Student: The target is a bacterial GIY-YIG domain-containing protein, and the binder is a nanobody of 125 residues.

Target sequence: MFYTYVLLCDNGAYYKGFTNNLERHYQQHLNGNGAKYTAKHKPIKITYYETFKTEQEAVAREKYFKSGAGREWLKTQIDLLPCLPSGRSDRTA

Starting design: QVQLQESGGGLVQAGGSLRLSCAASGGTDSIQIMGWFRQAPGKEREFVAASDKVLKETYYADSVRGRFTISRDNAKNTVYLEMNSLKPEDTAVYYCAAALTGTDRYYRPEPYNFWGQGTQVTVSS

Computed backbone of the complex, before any changes:
């Protein structure tokens, strides 16, 4: 199982990546060991992710998310502004 | 194809409790988020609670926070809504929903690909 994901970072930017273990790789980003970019601009949350059976599909999707067309598509799928409507999150342990 | 079956609805007096269940069948490995929505007569369907399987996070509408608890049994592909301190305003048809993607728009109906038939909860005063 492979994941293509989008992080909101503390500078307001969106980081796009892929992995075979989303929870573990997100923890690596939080610890500053995930990528150079997220070591400088700490992740706030995962805003979006998709799953795939193959690495090739996840890599292709990541490339799309990094394109101009992919960025426009993502605007329809996630809240790009920090102002969220109703509903609040609690984490489960 | 994913199918969702709610159960556990009924009539209860104010201050009482109910537990709703939603069993998923079909291609359940692809489900990332399961949630609950409700719709009272003459109102729009509103978000109640959701659970993200991958991120292990739960979410609640402010109107139910502290009274309702969502939980998941992954072995049974079942999500539960434990409803305590019920009020007449909680009266609605409750719908289970499932999304194939992770999203921070979990409080909206649009990301959810599959829906149950609904179960009636009626809270008398």
């Amino acid at each position: 199982m492979f994941y293509t994901y989008v992080l909101l970072c503390d500078n307001g930017a969106y980081y796009k990546g892929f992995t075979n273990n989303l929870e573990r790789h997100y923890q690596q980003h939080l610890n500053g060991n995930g990528a150079k970019y997220t070591a400088k601009h700490k992740p706030i949350k995962i805003t979006y992710y998709e799953t795939f059976k193959t690495e090739q599909e996840a890599v292709a999707r990541e490339k799309y998310f990094k394109s101009g067309a992919g960025r426009e598509w993502l605007k329809t799928q996630i809240d790009l502004l920090p102002c969220l409507p109703s509903g609040r999150s609690d984490r489960t342990a | 194809q994913v199918q969702l079956q709610e159960s556990g609805g009924g009539l209860v007096q104010a201050g009482g409790s109910l537990r709703l269940s939603c069993a998923a069948s079909g291609g359940t490995d692809s489900i990332q988020i399961m949630g609950w929505f409700r719709q009272a007569p003459g109102k729009e369907r509103e978000f109640v609670a959701a659970s993200d399987k991958v991120l292990k996070e739960t979410y609640y509408a402010d109107s139910v926070r502290g009274r309702f608890t969502i939980s998941r049994d992954n072995a049974k592909n079942t999500v539960y809504l434990e409803m305590n301190s019920l009020k007449p305003e909680d009266t609605a048809v409750y719908y289970c929903a499932a999304a194939l993607t992770g999203t921070d728009r979990y409080y909206r109906p649009e990301p959810y690909n599959f829906w149950g038939q609904g179960t009636q909860v009626t809270v008398s005063s």

How does the nanobody sit on the target?

Tutor: With residues numbered sequentially along each chain, its CDR3 runs beside a target strand, where binder Gly102 and Asp104 make backbone hydrogen bonds with target Tyr49 and Thr47. CDR3 also reaches the target stretch from Thr76 to Asp79. In CDR2, Val54 and Leu55 rest against a largely hydrophobic patch that includes target Leu22 and Tyr49, while Lys56 pairs with target Glu23. Gln32 of CDR1 touches that tyrosine too.

All structures and outcomes here are computed rather than measured, with each effect resting on how a structure prediction model scores the interface. Each trial is compared with the incumbent, the best design up to that point.

Student: What does Gly102Leu do in the binder's CDR3?

Tutor: Predicted binding is far weaker. Gly102 forms a backbone hydrogen bond with target Tyr49, and with leucine there the binder cannot be placed reliably. The close approach of the two backbones may leave no room for a side chain.

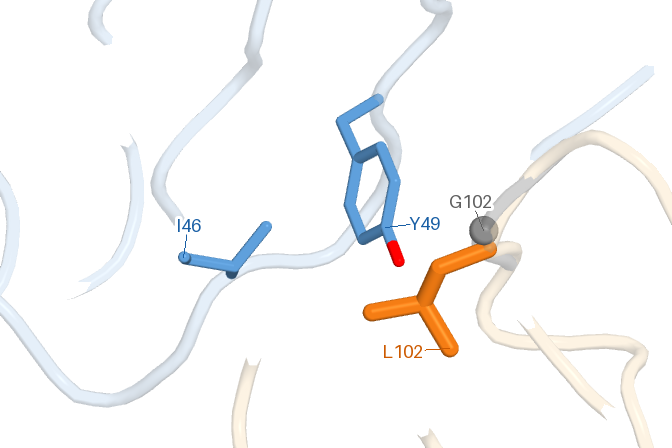
Gly102Leu is shown with target Ile46 and Tyr49, with the old side chain gray, the new one orange and target residues blue, as in all the close-ups. Here and below, any dashes link polar atoms that lie close in one sampled model; the discussion ignores those that don't recur across predictions.

Student: And Lys56Gln, in CDR2?

Tutor: It ranks lower. Lys56 lies against target Glu23 and forms a salt bridge with it, whereas the glutamine variant has no dependable docking position. Glutamine is polar but neutral, so the missing positive charge is a likely cause.

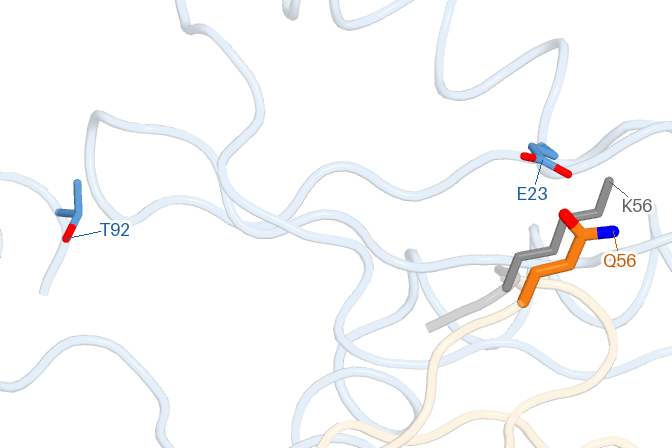
Lys56Gln is shown with target Glu23 and Thr92.

Student: How does Thr101Val fare in CDR3?

Tutor: Predicted affinity increases, and this variant becomes the incumbent. Threonine rests against target Tyr48; valine does too, and also touches target Glu50. The two side chains have nearly the same shape, so replacing a hydroxyl with a methyl probably gives a better match to the aromatic ring.

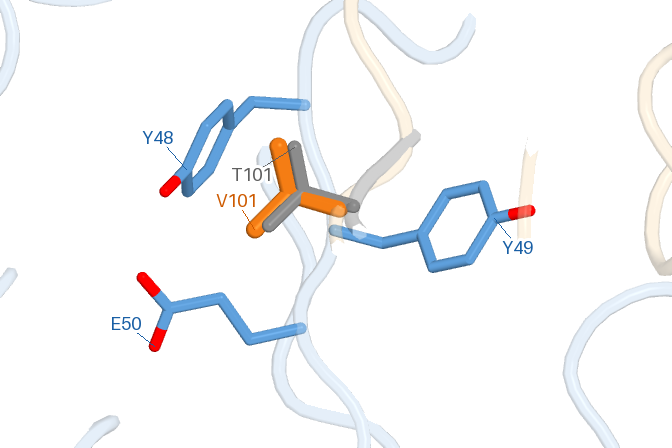
Thr101Val is shown with target Tyr48, Tyr49 and Glu50.

Student: With Val101 in place, what about Asp104Gly?

Tutor: That scores below the incumbent. Asp104 forms a salt bridge with target Lys45, leans on target Thr47 and Asp79, and hydrogen-bonds to the backbone of both. Glycine keeps only the backbone bond to Thr47. It does remove a negative charge sitting near Asp79, but that apparently cannot make up for the lost contacts.

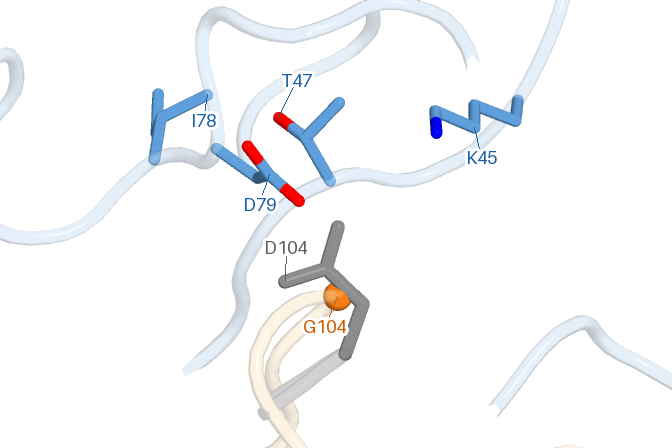
Asp104Gly is shown with target Lys45, Thr47, Ile78 and Asp79.

Student: What happens when Gly102Leu is tried on this incumbent?

Tutor: Again it ranks far lower. The glycine's backbone bond to target Tyr49 gives way to an uncertain placement of the whole binder, so having valine next door offers no rescue.

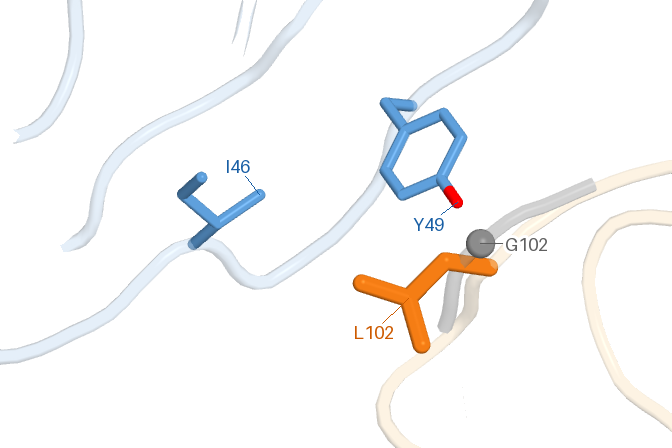
Gly102Leu is shown with target Ile46 and Tyr49.

Student: Further along CDR3, what does Tyr107His do?

Tutor: Predicted binding is essentially unchanged, and the incumbent stays. Tyr107 hydrogen-bonds to target Asp79 and touches target Ala93, while the shorter histidine only grazes Asp79. Binder Val101 also loses touch with target Glu50, and binder Asp104 stops resting against target Lys45. These contacts seem to contribute little.

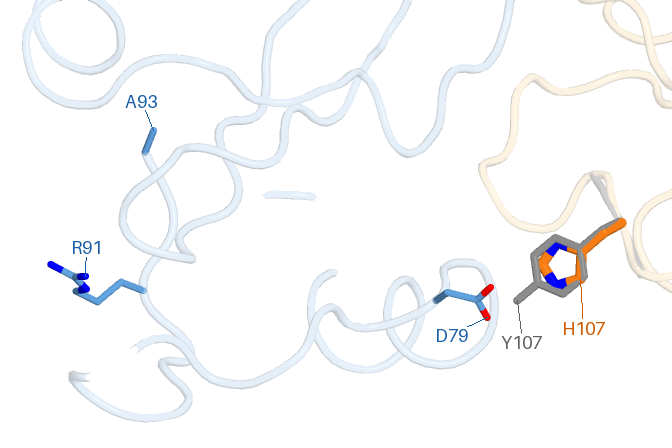
Tyr107His is shown with target Asp79, Arg91 and Ala93.

Student: What about a charged residue at binder position 102, with Gly102Glu?

Tutor: It is predicted to be very harmful. Where glycine bonds to the backbone of target Tyr49, glutamate leaves the complex without a trustworthy arrangement. Since a charged side chain fares like a greasy one, space looks more important here than polarity.

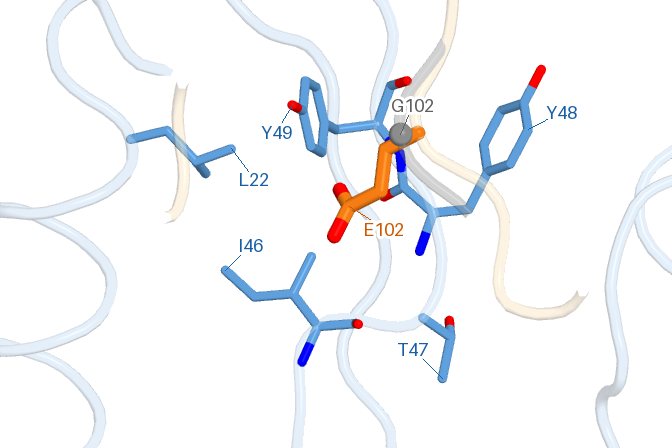
Gly102Glu, laid onto the earlier design's pose, is shown with target Leu22 and Ile46 through Tyr49.

Student: Back in CDR2, how does Lys56Arg compare?

Tutor: It scores level with the incumbent, so lysine stays. Arginine makes the same salt bridge with target Glu23. Taken with the glutamine result, this suggests that the position needs a positive charge and accepts either side chain.

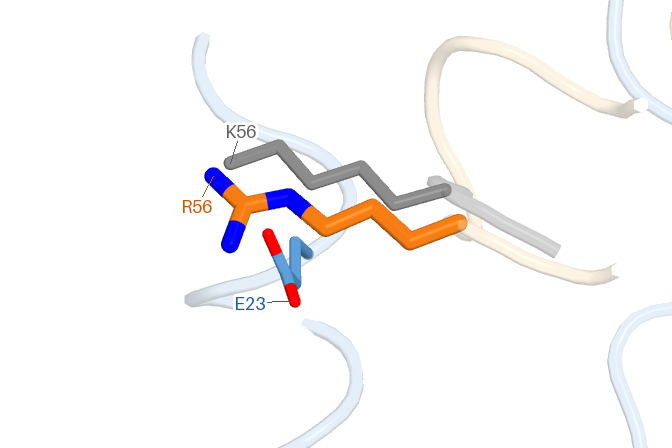
Lys56Arg is shown with target Glu23.

Student: Gly102Ala adds just a methyl group. What does that do?

Tutor: Predicted affinity decreases sharply. Even alanine leaves the binder with no reliable position, in place of glycine's backbone pairing with target Tyr49. Either a methyl is already too bulky, or the loop needs a backbone conformation that only glycine adopts easily.

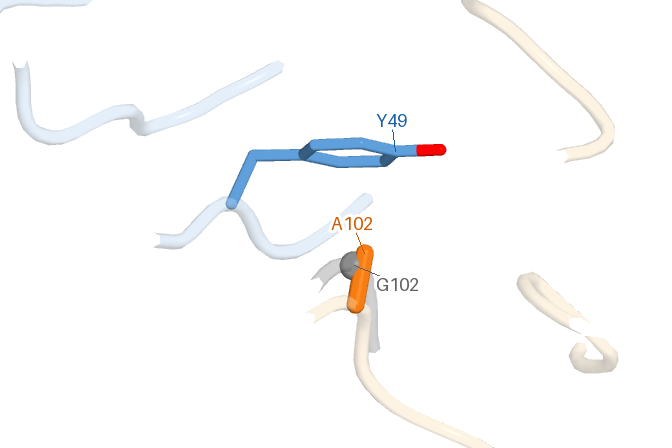
Gly102Ala is shown with target Tyr49.

Student: And Arg105Ser, in CDR3?

Tutor: That variant scores far below the incumbent. Arg105 lies along target Ile78 and Asp79 and forms a salt bridge with the aspartate. With serine, no convincing complex emerges. Serine has neither the reach nor the charge of arginine, and both could matter.

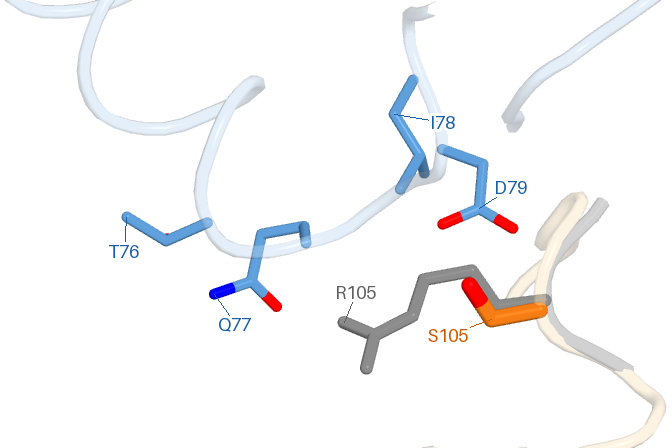
Arg105Ser, laid onto the earlier design's pose, is shown with target Thr76 through Asp79.

Student: What comes of Asp104Asn?

Tutor: Predicted binding is stronger, making this the new incumbent. Asparagine gives up the salt bridge with target Lys45 but still rests against target Thr47 and Asp79 and bonds to their backbones. It keeps aspartate's shape without the charge, which probably relieves repulsion from Asp79.

The neighbors respond as well. Binder Arg108 gains a salt bridge with Asp79, binder Arg105 bonds to the backbone of target Ile78, and binder Thr103 meets target Tyr48, although binder Gln32 loses a hydrogen bond to target Thr51.

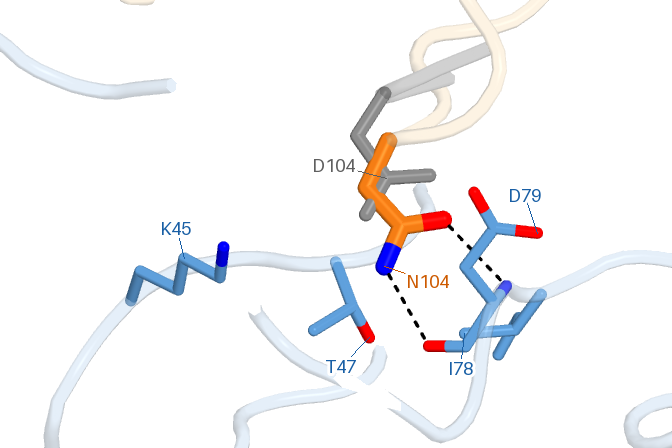
Asp104Asn is shown with target Lys45, Thr47, Ile78 and Asp79.

Student: Carrying Val101 and Asn104, what does Val54Ile do in CDR2?

Tutor: The mutation is predicted to be harmless, with no real gain, so valine stays. Both residues nestle against target Tyr3, Leu22 and Tyr49, though with isoleucine the adjacent binder Leu55 loses contact with Leu22. The patch seems to tolerate a slightly larger hydrophobic side chain.

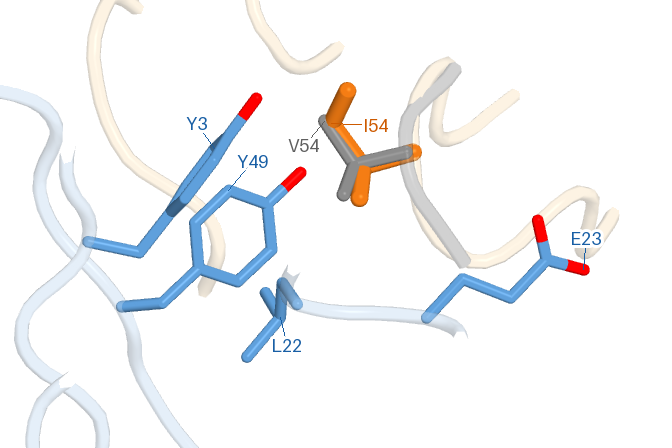
Val54Ile is shown with target Tyr3, Leu22, Glu23 and Tyr49.

Student: How about Asp52Glu, in the same loop?

Tutor: It ranks higher and takes over as the incumbent. Like aspartate, glutamate touches target Tyr49 and hydrogen-bonds to it, and binder Gln32 now bonds to that tyrosine too. Meanwhile, binder Leu55 loses target Leu22 and Tyr49, and binder Lys56 lies less snugly against target Glu23 while keeping its salt bridge. The longer side chain may improve the geometry around Tyr49, but these mixed changes do not clearly explain the gain.

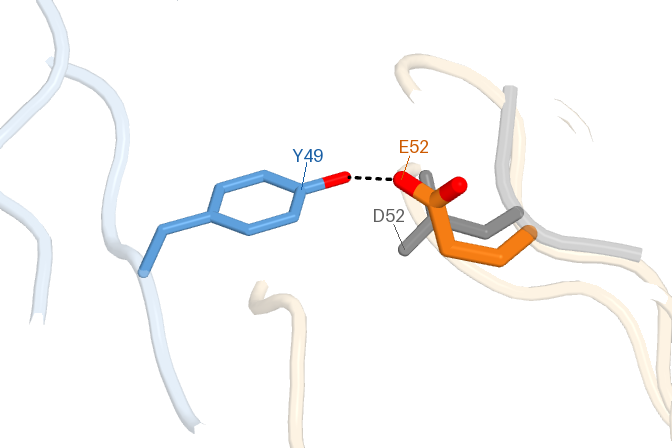
Asp52Glu is shown with target Tyr49.

Student: With Glu52 added, what is the effect of Arg105Tyr?

Tutor: Predicted affinity decreases. Tyrosine still covers target Gln77, Ile78 and Asp79, but it lacks arginine's salt bridge with Asp79 and its hydrogen bonds to the backbone of target Thr76 and Ile78. Binder Thr103 gains a bond to the Gln77 backbone, while binder Tyr107 and Arg108 loosen their hold on Asp79. The drop is smaller than with serine, which suggests that bulk replaces part of what arginine does.

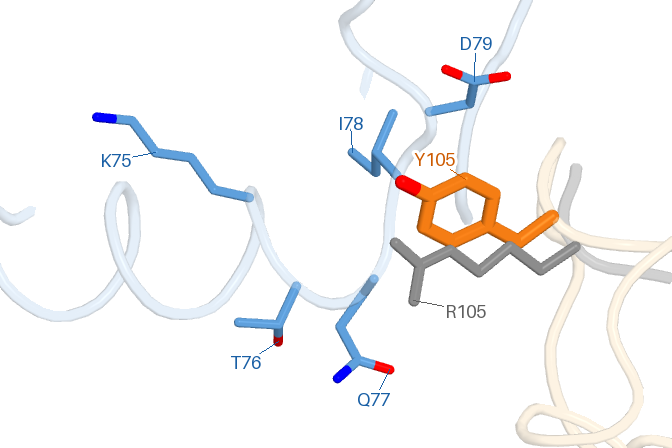
Arg105Tyr is shown with target Lys75 through Asp79.

Student: What if binder position 104 becomes positive, with Asn104Arg?

Tutor: The variant ranks below the incumbent. Arginine keeps the backbone bond to target Thr47 but loses asparagine's contacts with target Asp79, and ends up against target Lys45, which is also positive. The binder moves: its Val54 now touches target Glu23, and its Arg105 loses the salt bridge with Asp79 and the bonds to the target backbone. Both length and charge repulsion may contribute.

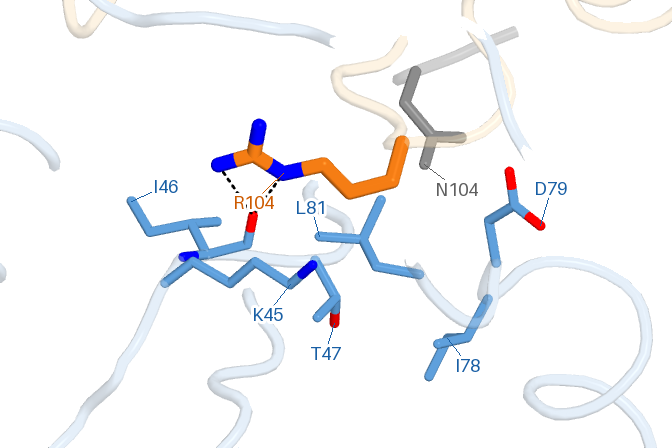
Asn104Arg is shown with target Lys45, Thr47, Asp79 and nearby residues.

Student: And an aromatic ring there, with Asn104Tyr?

Tutor: Predicted binding is weaker here too. Tyrosine retains the backbone bond to target Thr47 but leaves target Asp79 for target Lys45, Leu81 and Leu84. The binder again settles differently, with its Val54 reaching target Glu23, its Arg105 parting from target Ile78 and its Arg108 losing the salt bridge with Asp79. Glycine, arginine and tyrosine all forfeit the hydrogen bond to the Asp79 backbone, so a compact polar side chain seems to fit best.

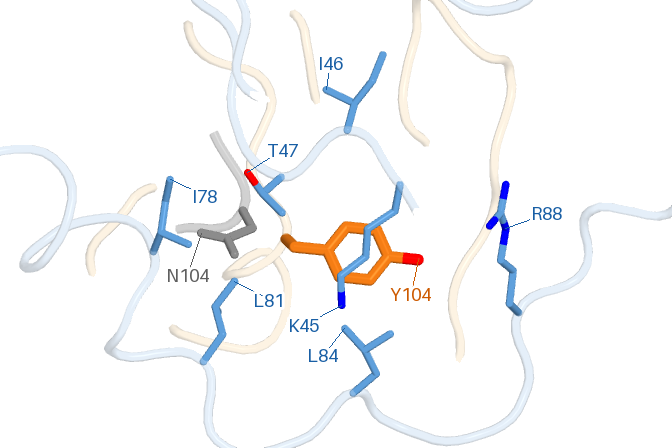
Asn104Tyr is shown with target Lys45, Thr47, Leu81, Leu84 and nearby residues.

Student: How does Val54Ile do now that Glu52 is present?

Tutor: It again ranks alongside the incumbent, which is retained. Isoleucine meets target Tyr3, Leu22 and Tyr49 just as valine does, and its extra carbon finds no new partner.

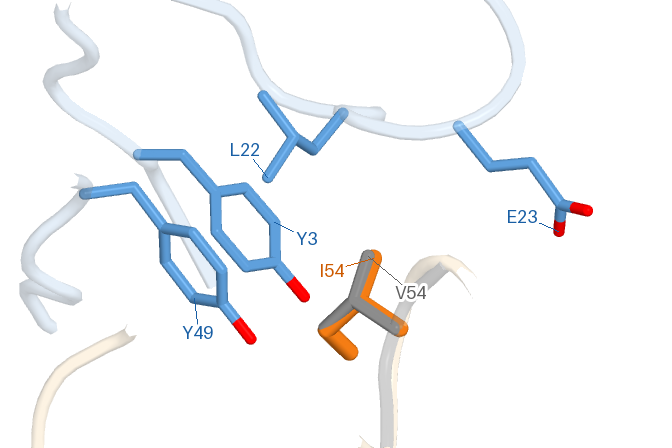
Val54Ile is shown with target Tyr3, Leu22, Glu23 and Tyr49.

Student: What about the same swap in CDR3, Val101Ile?

Tutor: Predicted affinity holds steady, and valine stays. Either side chain lies against target Tyr48, although with isoleucine binder Thr103 no longer touches that ring. Valine appears to supply enough hydrophobic surface already.

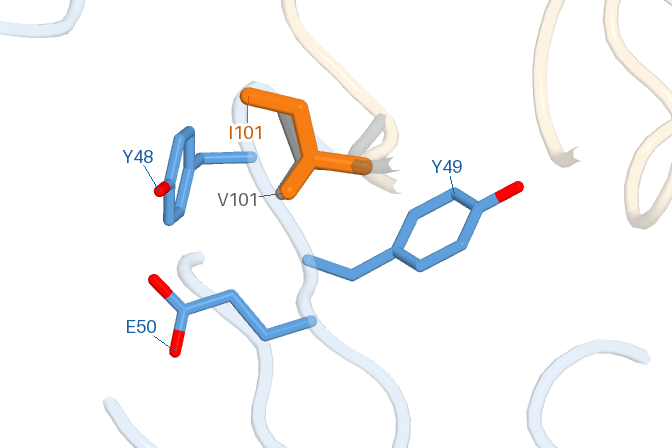
Val101Ile is shown with target Tyr48, Tyr49 and Glu50.

Student: And Val54Glu, in CDR2?

Tutor: It is predicted to be highly harmful. Valine sits against target Tyr3, Leu22 and Tyr49, whereas glutamate makes no consistent contact with the target. The binder is displaced, breaking the salt bridges from its Lys56 to target Glu23 and from its Arg108 to target Asp79. Burying a carboxylate against this hydrophobic patch is probably too costly.

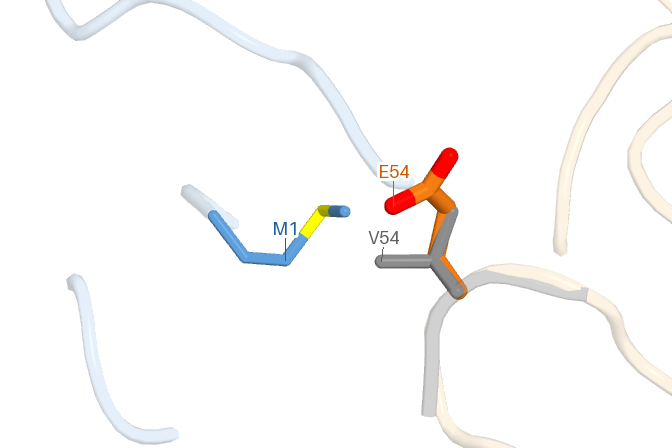
Val54Glu is shown with target Met1, with the old binder laid onto the new pose.

Student: Which design is best overall?

Tutor: The one carrying Thr101Val, Asp104Asn and Asp52Glu. It ranks far above the starting design, and its interface is predicted with confidence.

Final design: QVQLQESGGGLVQAGGSLRLSCAASGGTDSIQIMGWFRQAPGKEREFVAASEKVLKETYYADSVRGRFTISRDNAKNTVYLEMNSLKPEDTAVYYCAAALVGTNRYYRPEPYNFWGQGTQVTVSS

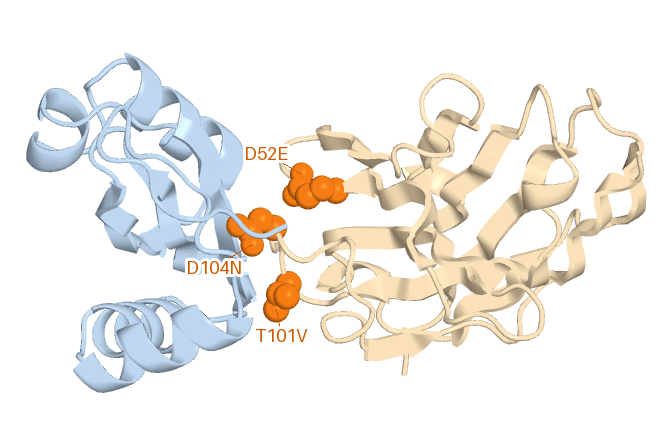
The whole final complex is shown with the target pale blue, the binder pale orange and the side chains that differ from the start as orange spheres.

Student: So what does this target want from a binder?

Tutor: The predictions favor a CDR3 that pairs its backbone with the target strand at Thr47 and Tyr49. That calls for glycine at binder position 102, with hydrophobic valine or isoleucine at 101 against target Tyr48. Around target Asp79, they favor a compact, neutral asparagine at binder position 104 and arginine at 105, which offers reach, charge and hydrogen bonds together. Binder position 107 is more forgiving, accepting tyrosine or histidine.

In CDR2, they favor glutamate over aspartate at 52 beside target Tyr49, valine or isoleucine at 54 on the patch formed by target Tyr3, Leu22 and Tyr49, and lysine or arginine at 56 opposite target Glu23.

On the binder, they argue against adding a side chain at 102, placing a negative charge at 54, giving up the positive residue at 56 or 105, and either removing or greatly enlarging the side chain at 104.